# An antibody Fv against a Brachyspira protein

The binder covers a surface of helices and loops where aromatic and aliphatic side chains lie among lysines and aspartates. It belongs to an unclassified Brachyspira protein, possibly a single domain. All structures and binding effects here are computed predictions, with no measurements behind them.

Target: MFKICTSKTVFKSIKQLHNYLILQNKDVLIKILSDLYKLDETKNIKKYSTEELINFILDYFKNDYDL

Starting binder: VH: EVQLVESGGGLVQPGGSLRLSCAASGFEFSNSIMNWVRQAPGKGLEWVGEIYVKPLDYTTHYAESVKGRFTISRDDSKNSLYLQMNSLKTEDTAVYYCAREAPAVRFSPDVRFRPYPWGQGTTVTVSS VL: DIVMTQTPLSLSVTPGQPASISCKSSQSLVPEFVGARLNWVLQKPGQSPQRLIYEVSNRYSGVPDRFSGSGSGTDFTLKISRVEAEDVGVYYCMQFKGVWTFGQGTKLEIK

Computed backbone of the complex, before any changes:
């Protein structure tokens, strides 16, 4: 069981996280990805589509899943 | 198992150059932020720099003490991290470690968190 | 850079007695969507550093339960409930909310 802890939400699985992410606007996805990868600037990721941003977030958790 | 093996250290004169390598195995290297950390004899741990992943353009950041002289690179196809050190100074004498950045996401207590060991280090001595 | 300040810098402890190490950050380590990026690391004599605690209070696999971490915001503590001879070494707190920075280290010795 993988969890991501936000100020408001804890997810119990990657599928639950994916379902949450597809409902978010791009600005929220950018903020999540920026927190995960510690980005001070977001211009390098603003060019990516919503789908690409979701995949980057899920890929972060593939490293943890392989534990 | 997760392993990080540094190599390429040695004795070098001030003003010289040296290239360190770090061979990684046992984890998804290409999705991991990687760092170099050094420890001068009898001193504490000092961060040297970091390199991000390909989708983030392999962005690098450096400690002020090495900026302009050191360059971090990676080759994801070889699971390898590199540190190119130029214009070496005696104060660069240290054991150099590569390290994977630990995930910052909270896990359930029931998930075994994979160990992120430090390597054994490689020694760089800058002396006349 | 985020400055990490450890106290004390040196501890001498009778075996079986507790030890406590404080670490203070110059700014809050809590991002909006993830936990605090504060780790504790031990370097035993003649060895590479080894990880003890992640996200303030979570022990890595193989770390004895006599080690515990706590704190929030800018104030963090590592406690050892009963110090053993194998616990000697230098303890570092570190943050990685930004670029990595380490405390100065706390040398633990047995008296």

Binder residues are marked HC (heavy chain) or LC (light chain), and unmarked residues are the target's. Numbering is sequential along each chain. Each mutant is made from and compared with the parent, the best design so far.

## The heavy-chain loops

Is binding impaired by HC Pro55→Asn with HC Val111→Pro? Yes, severely, the prediction says. In the parent, HC Pro55 rests against Phe56 and its backbone hydrogen-bonds to Tyr48, while HC Val111 has no lasting contact. The mutant cannot be placed reliably. Polar asparagine may suit the aromatic patch poorly, or the new proline may distort CDR-H3.

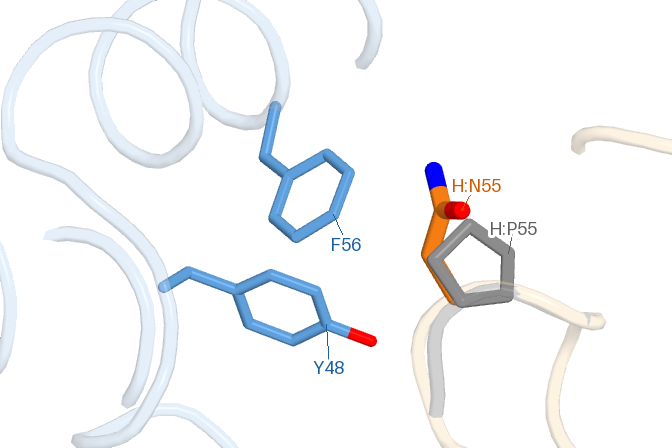
HC Pro55→Asn laid onto the parent's pose, with the old side chain gray, the new one orange, and target Tyr48 and Phe56 blue. Each close-up shows one of several predicted models, with close polar atoms joined by dashes; the text goes by what most predictions agree on, which may be fewer bonds.

What binding outcome is expected from HC Asp57→Tyr with HC Val105→Ile? Likely comparable to the parent, which is kept. HC Asp57 only grazes Asn44 and Lys47, whereas tyrosine leans on the first and hydrogen-bonds to the second. Isoleucine keeps valine's contacts with Ile4 and Phe61 and adds Leu36. Extra contacts need not improve a design.

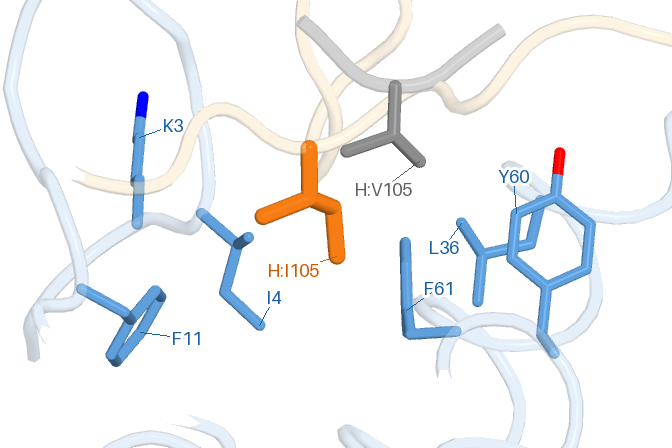
HC Val105→Ile near target Ile4, Leu36 and Phe61.

What happens to affinity when HC Asp57→Trp and HC Ala104→Lys are introduced? Predicted affinity falls. The parent's HC Ala104 hydrogen-bonds to Tyr60 through its backbone; the mutant's contacts are uncertain. A long, positive side chain may fit badly near Lys38, though the bulky tryptophan could also be responsible.

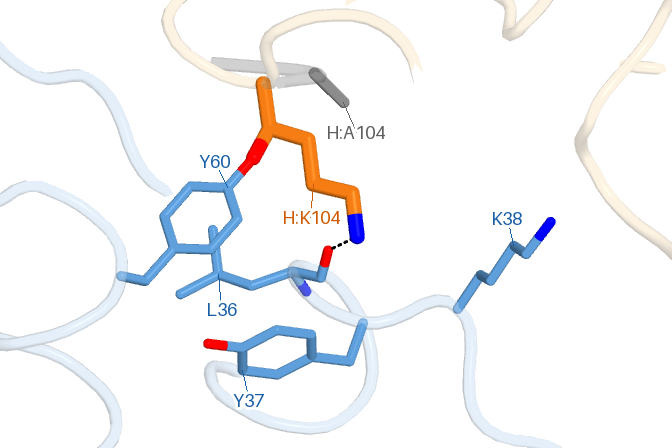
HC Ala104→Lys with target Leu36, Tyr37, Lys38 and Tyr60.

Is HC Glu101→Ala harmful or helpful? Harmful, by prediction. The glutamate lies against Lys38 and forms a salt bridge with it. No dependable structure emerges for the mutant, but alanine has neither the reach nor the charge for that pairing, which probably explains the loss.

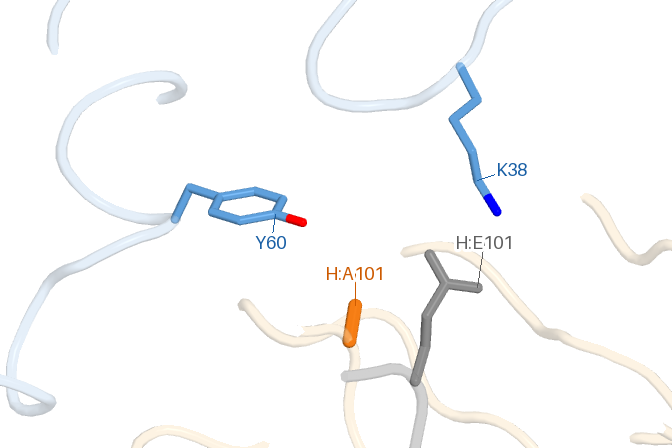
HC Glu101→Ala with target Lys38 and Tyr60.

## The light-chain contacts and neighbouring heavy-chain loops

Will LC Val34→Gly let the binder engage the target more strongly? No, less strongly, as modelled. Valine sits against Leu36, and the mutant's placement is unresolved. Glycine removes that hydrophobic side chain and may also loosen CDR-L1.

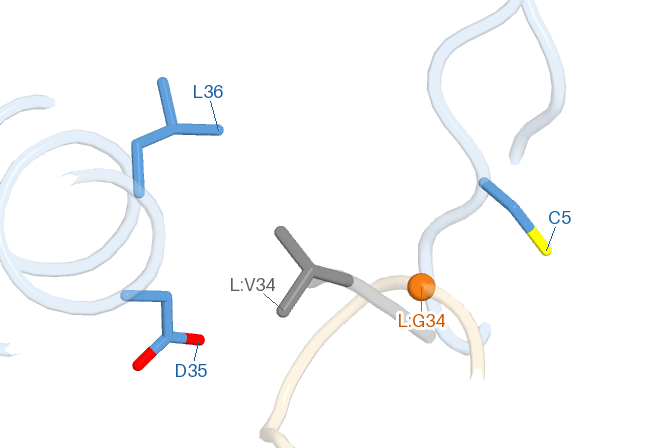
LC Val34→Gly laid onto the parent's pose beside target Cys5, Asp35 and Leu36.

What is the predicted binding consequence of HC Leu56→Thr with LC Phe33→Tyr? Decline. In the parent, HC Leu56 covers Tyr37 and Leu39, while LC Phe33 lies along Lys31, Ile32 and Asp35. The mutant gives no trustworthy geometry. Shorter, more polar threonine may cover its patch less well, but this pair alone cannot assign blame.

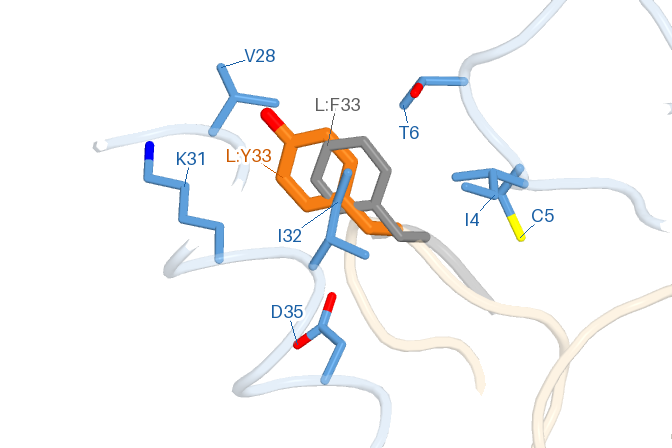
LC Phe33→Tyr near target Val28, Lys31, Ile32 and Asp35.

Is binding impaired by HC Arg112→Trp? No, it is predicted to be preserved. Neither side chain keeps in touch with the target, which may be why such different chemistry matters so little. The parent stays.

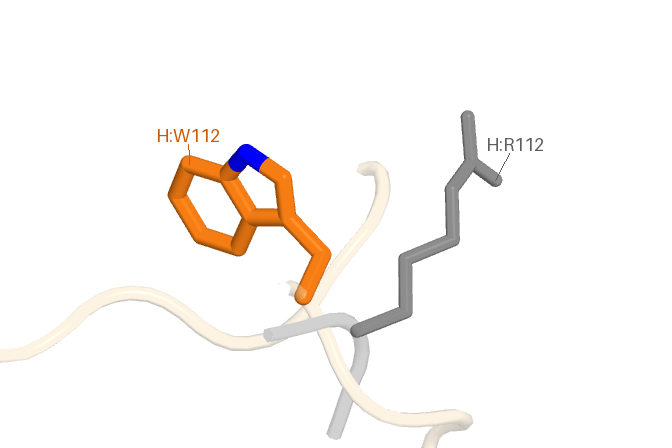
HC Arg112→Trp, with no target residue close enough to draw.

How is LC Phe33→Tyr with LC Phe96→Ser expected to bind? Likely better than the parent, and both mutations carry forward. Tyrosine retains the contacts with Lys31 and Ile32 and the backbone hydrogen bond to Asp35, while its packing moves from Asp35 to Val28. Serine loses the backbone hydrogen bond from LC Phe96 to Lys38. Elsewhere, LC Gly35 and HC Ser32 gain hydrogen bonds to Cys5 and Asn63, respectively.

Neither mutation can take sole credit. Still, this tyrosine also appears in the weaker HC Leu56→Thr pair, so suspicion there shifts toward threonine.

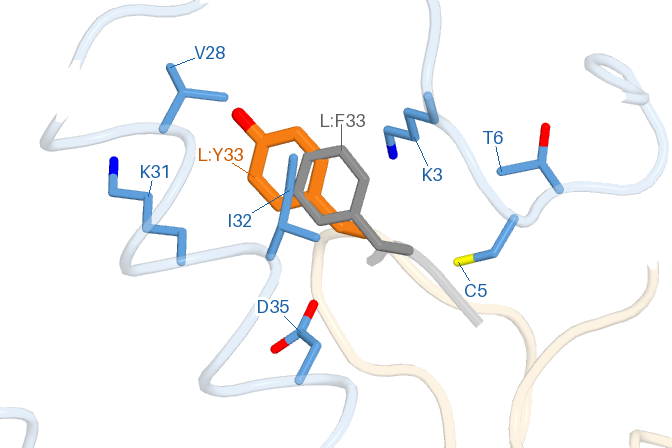
LC Phe33→Tyr with target Cys5, Val28, Lys31, Ile32 and Asp35.

What happens to affinity with HC Arg106→Ile and LC Val34→Ala? Computed affinity falls sharply. Arginine rests on Tyr65, which isoleucine only brushes. In this parent LC Val34 meets Cys5, Asp35 and Leu36, whereas alanine scarcely reaches Cys5. LC Arg37 also loses its hydrogen bond to the Leu36 backbone. Either shortened side chain could contribute.

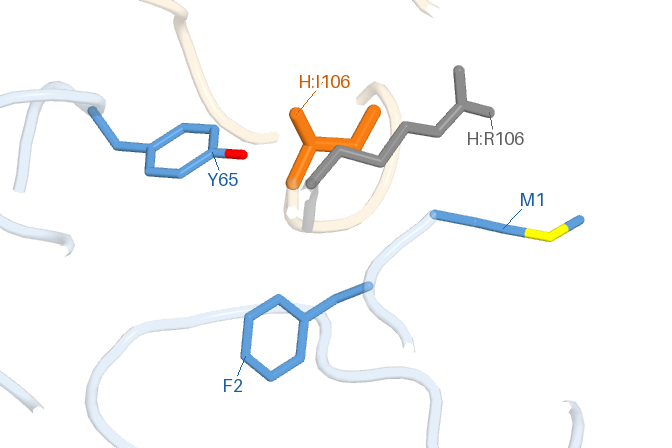
HC Arg106→Ile with target Met1, Phe2 and Tyr65.

Is LC Val34→Ala harmful or helpful on its own? Very harmful, in the prediction. Alanine holds none of valine's contacts, the binder shifts, and HC Val53 and HC Leu56 come away from Phe56. This mutation therefore suffices for a large loss. Together with the glycine result, it suggests that valine's branched side chain helps seat the whole binder.

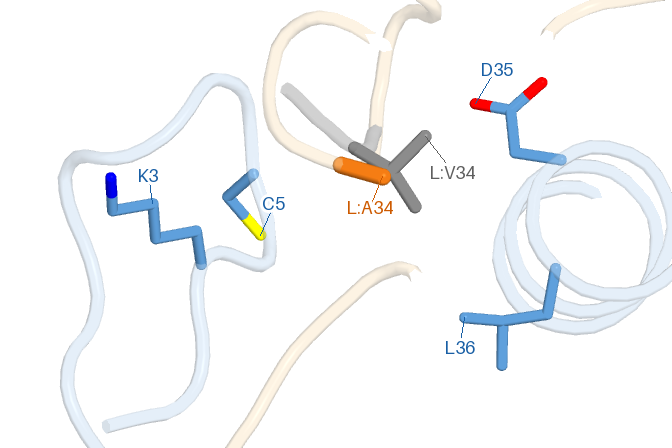
LC Val34→Ala near target Cys5, Asp35 and Leu36.

## Around target Asn63 and Tyr60

Will HC Glu28→Tyr let the binder engage more strongly? Yes, stronger binding is predicted, and this mutant becomes the parent. Tyrosine keeps the packing and backbone hydrogen bond at Asn63 and extends to Lys62. Nearby, HC Asn31 gains hydrogen bonds to Asn63 and the Asp59 backbone, although HC Arg100 loses a salt bridge to Asp64. A broad, neutral ring may suit this acidic stretch better than another negative charge.

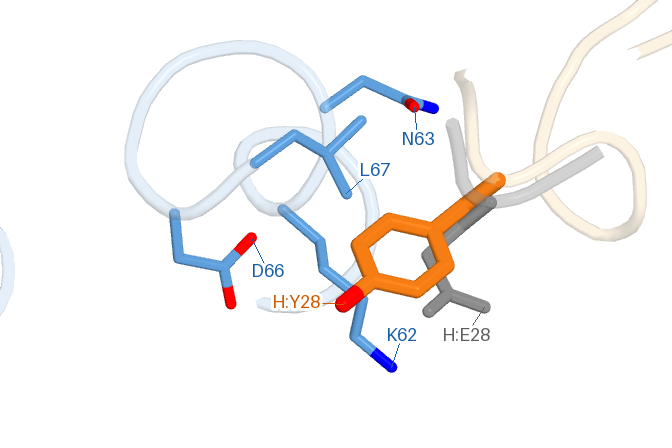
HC Glu28→Tyr with target Lys62, Asn63, Asp66 and Leu67.

Which word describes the modelled effect on binding of HC Pro103→Phe with LC Val34→Arg? Decline. Phenylalanine presses on Tyr60, which proline hardly reaches. Arginine forms a salt bridge with Asp35, replacing valine's packing there and its backbone hydrogen bond to Ser7. But the binder moves, and Lys38 loses its salt bridge with HC Glu50 and its packing against HC Glu101. The local gains seem to cost more valuable contacts, and either mutation could be the cause.

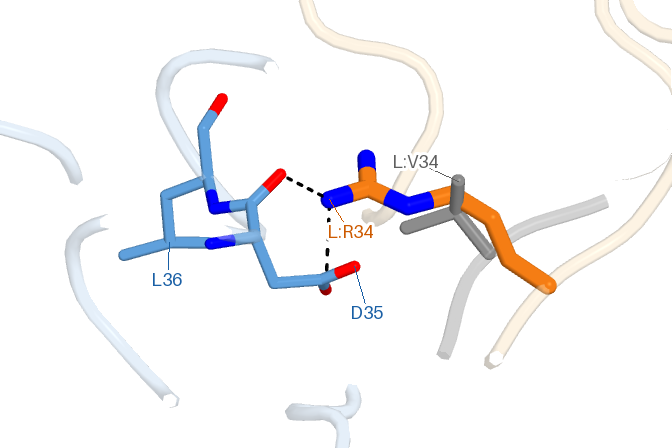
LC Val34→Arg beside target Asp35 and Leu36, with the parent laid onto the mutant's pose.

## CDR-H2 and CDR-H3

Is binding impaired by HC Tyr52→Asn with HC Phe113→Pro? No, it is expected to hold, and the parent is retained. Tyrosine touches Leu39 and hydrogen-bonds to the Lys38 backbone; asparagine bonds to the Tyr37 backbone instead. Proline largely gives up phenylalanine's contact with Asp64. New contacts from HC Val111 to Tyr65 and LC Val34 to Leu36 may compensate.

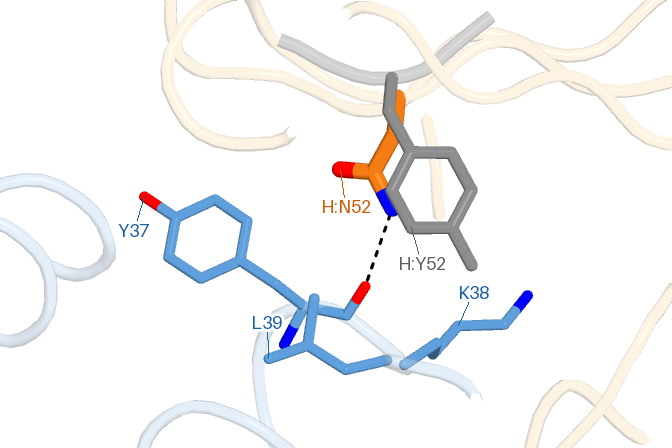
HC Tyr52→Asn with target Tyr37, Lys38 and Leu39.

What binding outcome is expected from HC Pro103→Gln? Likely much the same, so it is not carried forward. Proline only skims Tyr60, and glutamine finds no stable partner, so there is probably little to lose. Other CDR-H3 contacts rearrange, with HC Phe107 moving from Asp64 to Leu17.

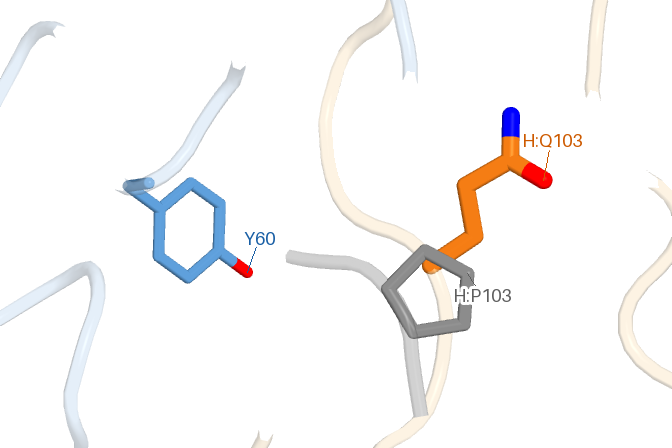
HC Pro103→Gln beside target Tyr60.

What happens to affinity when HC Pro55→Trp is introduced? Predicted affinity rises, and the mutation is kept. Tryptophan preserves the backbone hydrogen bond to Tyr48 and the contact with Phe56, and also lies against Leu33, Tyr37, Ile45 and Tyr48. Its large indole ring appears to fill a hydrophobic patch that proline only partly covers and that asparagine would match poorly.

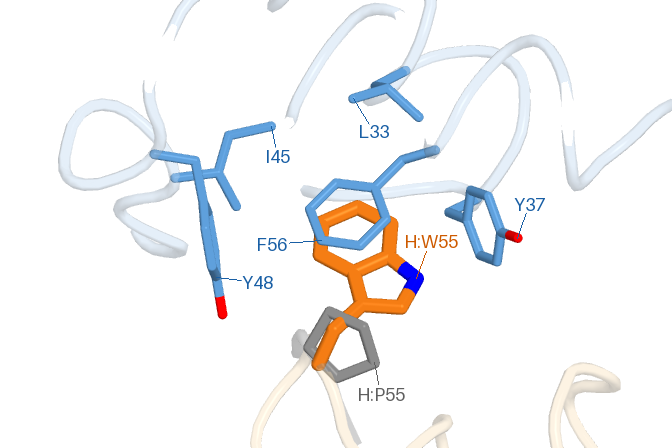
HC Pro55→Trp among target Leu33, Tyr37, Ile45, Tyr48 and Phe56.

## The whole interface

The best design combines HC Glu28→Tyr, HC Pro55→Trp, LC Phe33→Tyr and LC Phe96→Ser. It is predicted to bind far better than the start, with moderate confidence in the modelled interface.

Final binder: VH: EVQLVESGGGLVQPGGSLRLSCAASGFYFSNSIMNWVRQAPGKGLEWVGEIYVKWLDYTTHYAESVKGRFTISRDDSKNSLYLQMNSLKTEDTAVYYCAREAPAVRFSPDVRFRPYPWGQGTTVTVSS VL: DIVMTQTPLSLSVTPGQPASISCKSSQSLVPEYVGARLNWVLQKPGQSPQRLIYEVSNRYSGVPDRFSGSGSGTDFTLKISRVEAEDVGVYYCMQSKGVWTFGQGTKLEIK

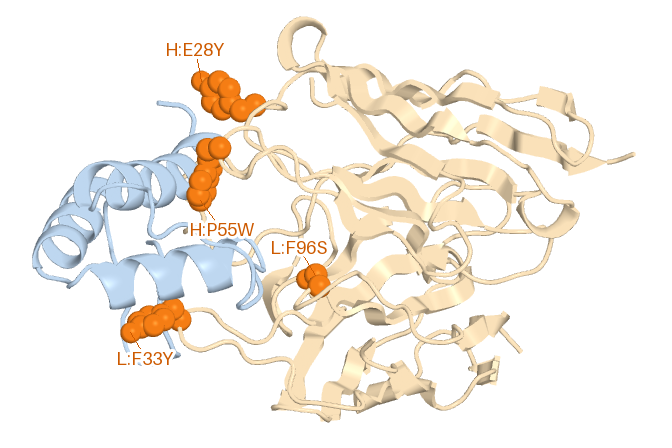
The final complex, with the target pale blue, the binder pale orange and side chains that differ from the start as orange spheres.

The predictions favor a large aromatic side chain at HC 55 for the patch around Tyr37 and Phe56, and tyrosine at HC 28 beside Asn63. They favor a negative charge facing Lys38, clearly at HC Glu101 and probably at HC Glu50. Along Val28 to Leu36, they favor branched, hydrophobic LC Val34 next to LC Tyr33, whose benefit is seen only together with LC Ser96.

Above all, they argue against shrinking LC Val34 or stripping the charge from HC Glu101. Evidence from paired mutations also cautions against small polar residues at HC 55 and HC 56, and against new contacts that pull the binder off Lys38.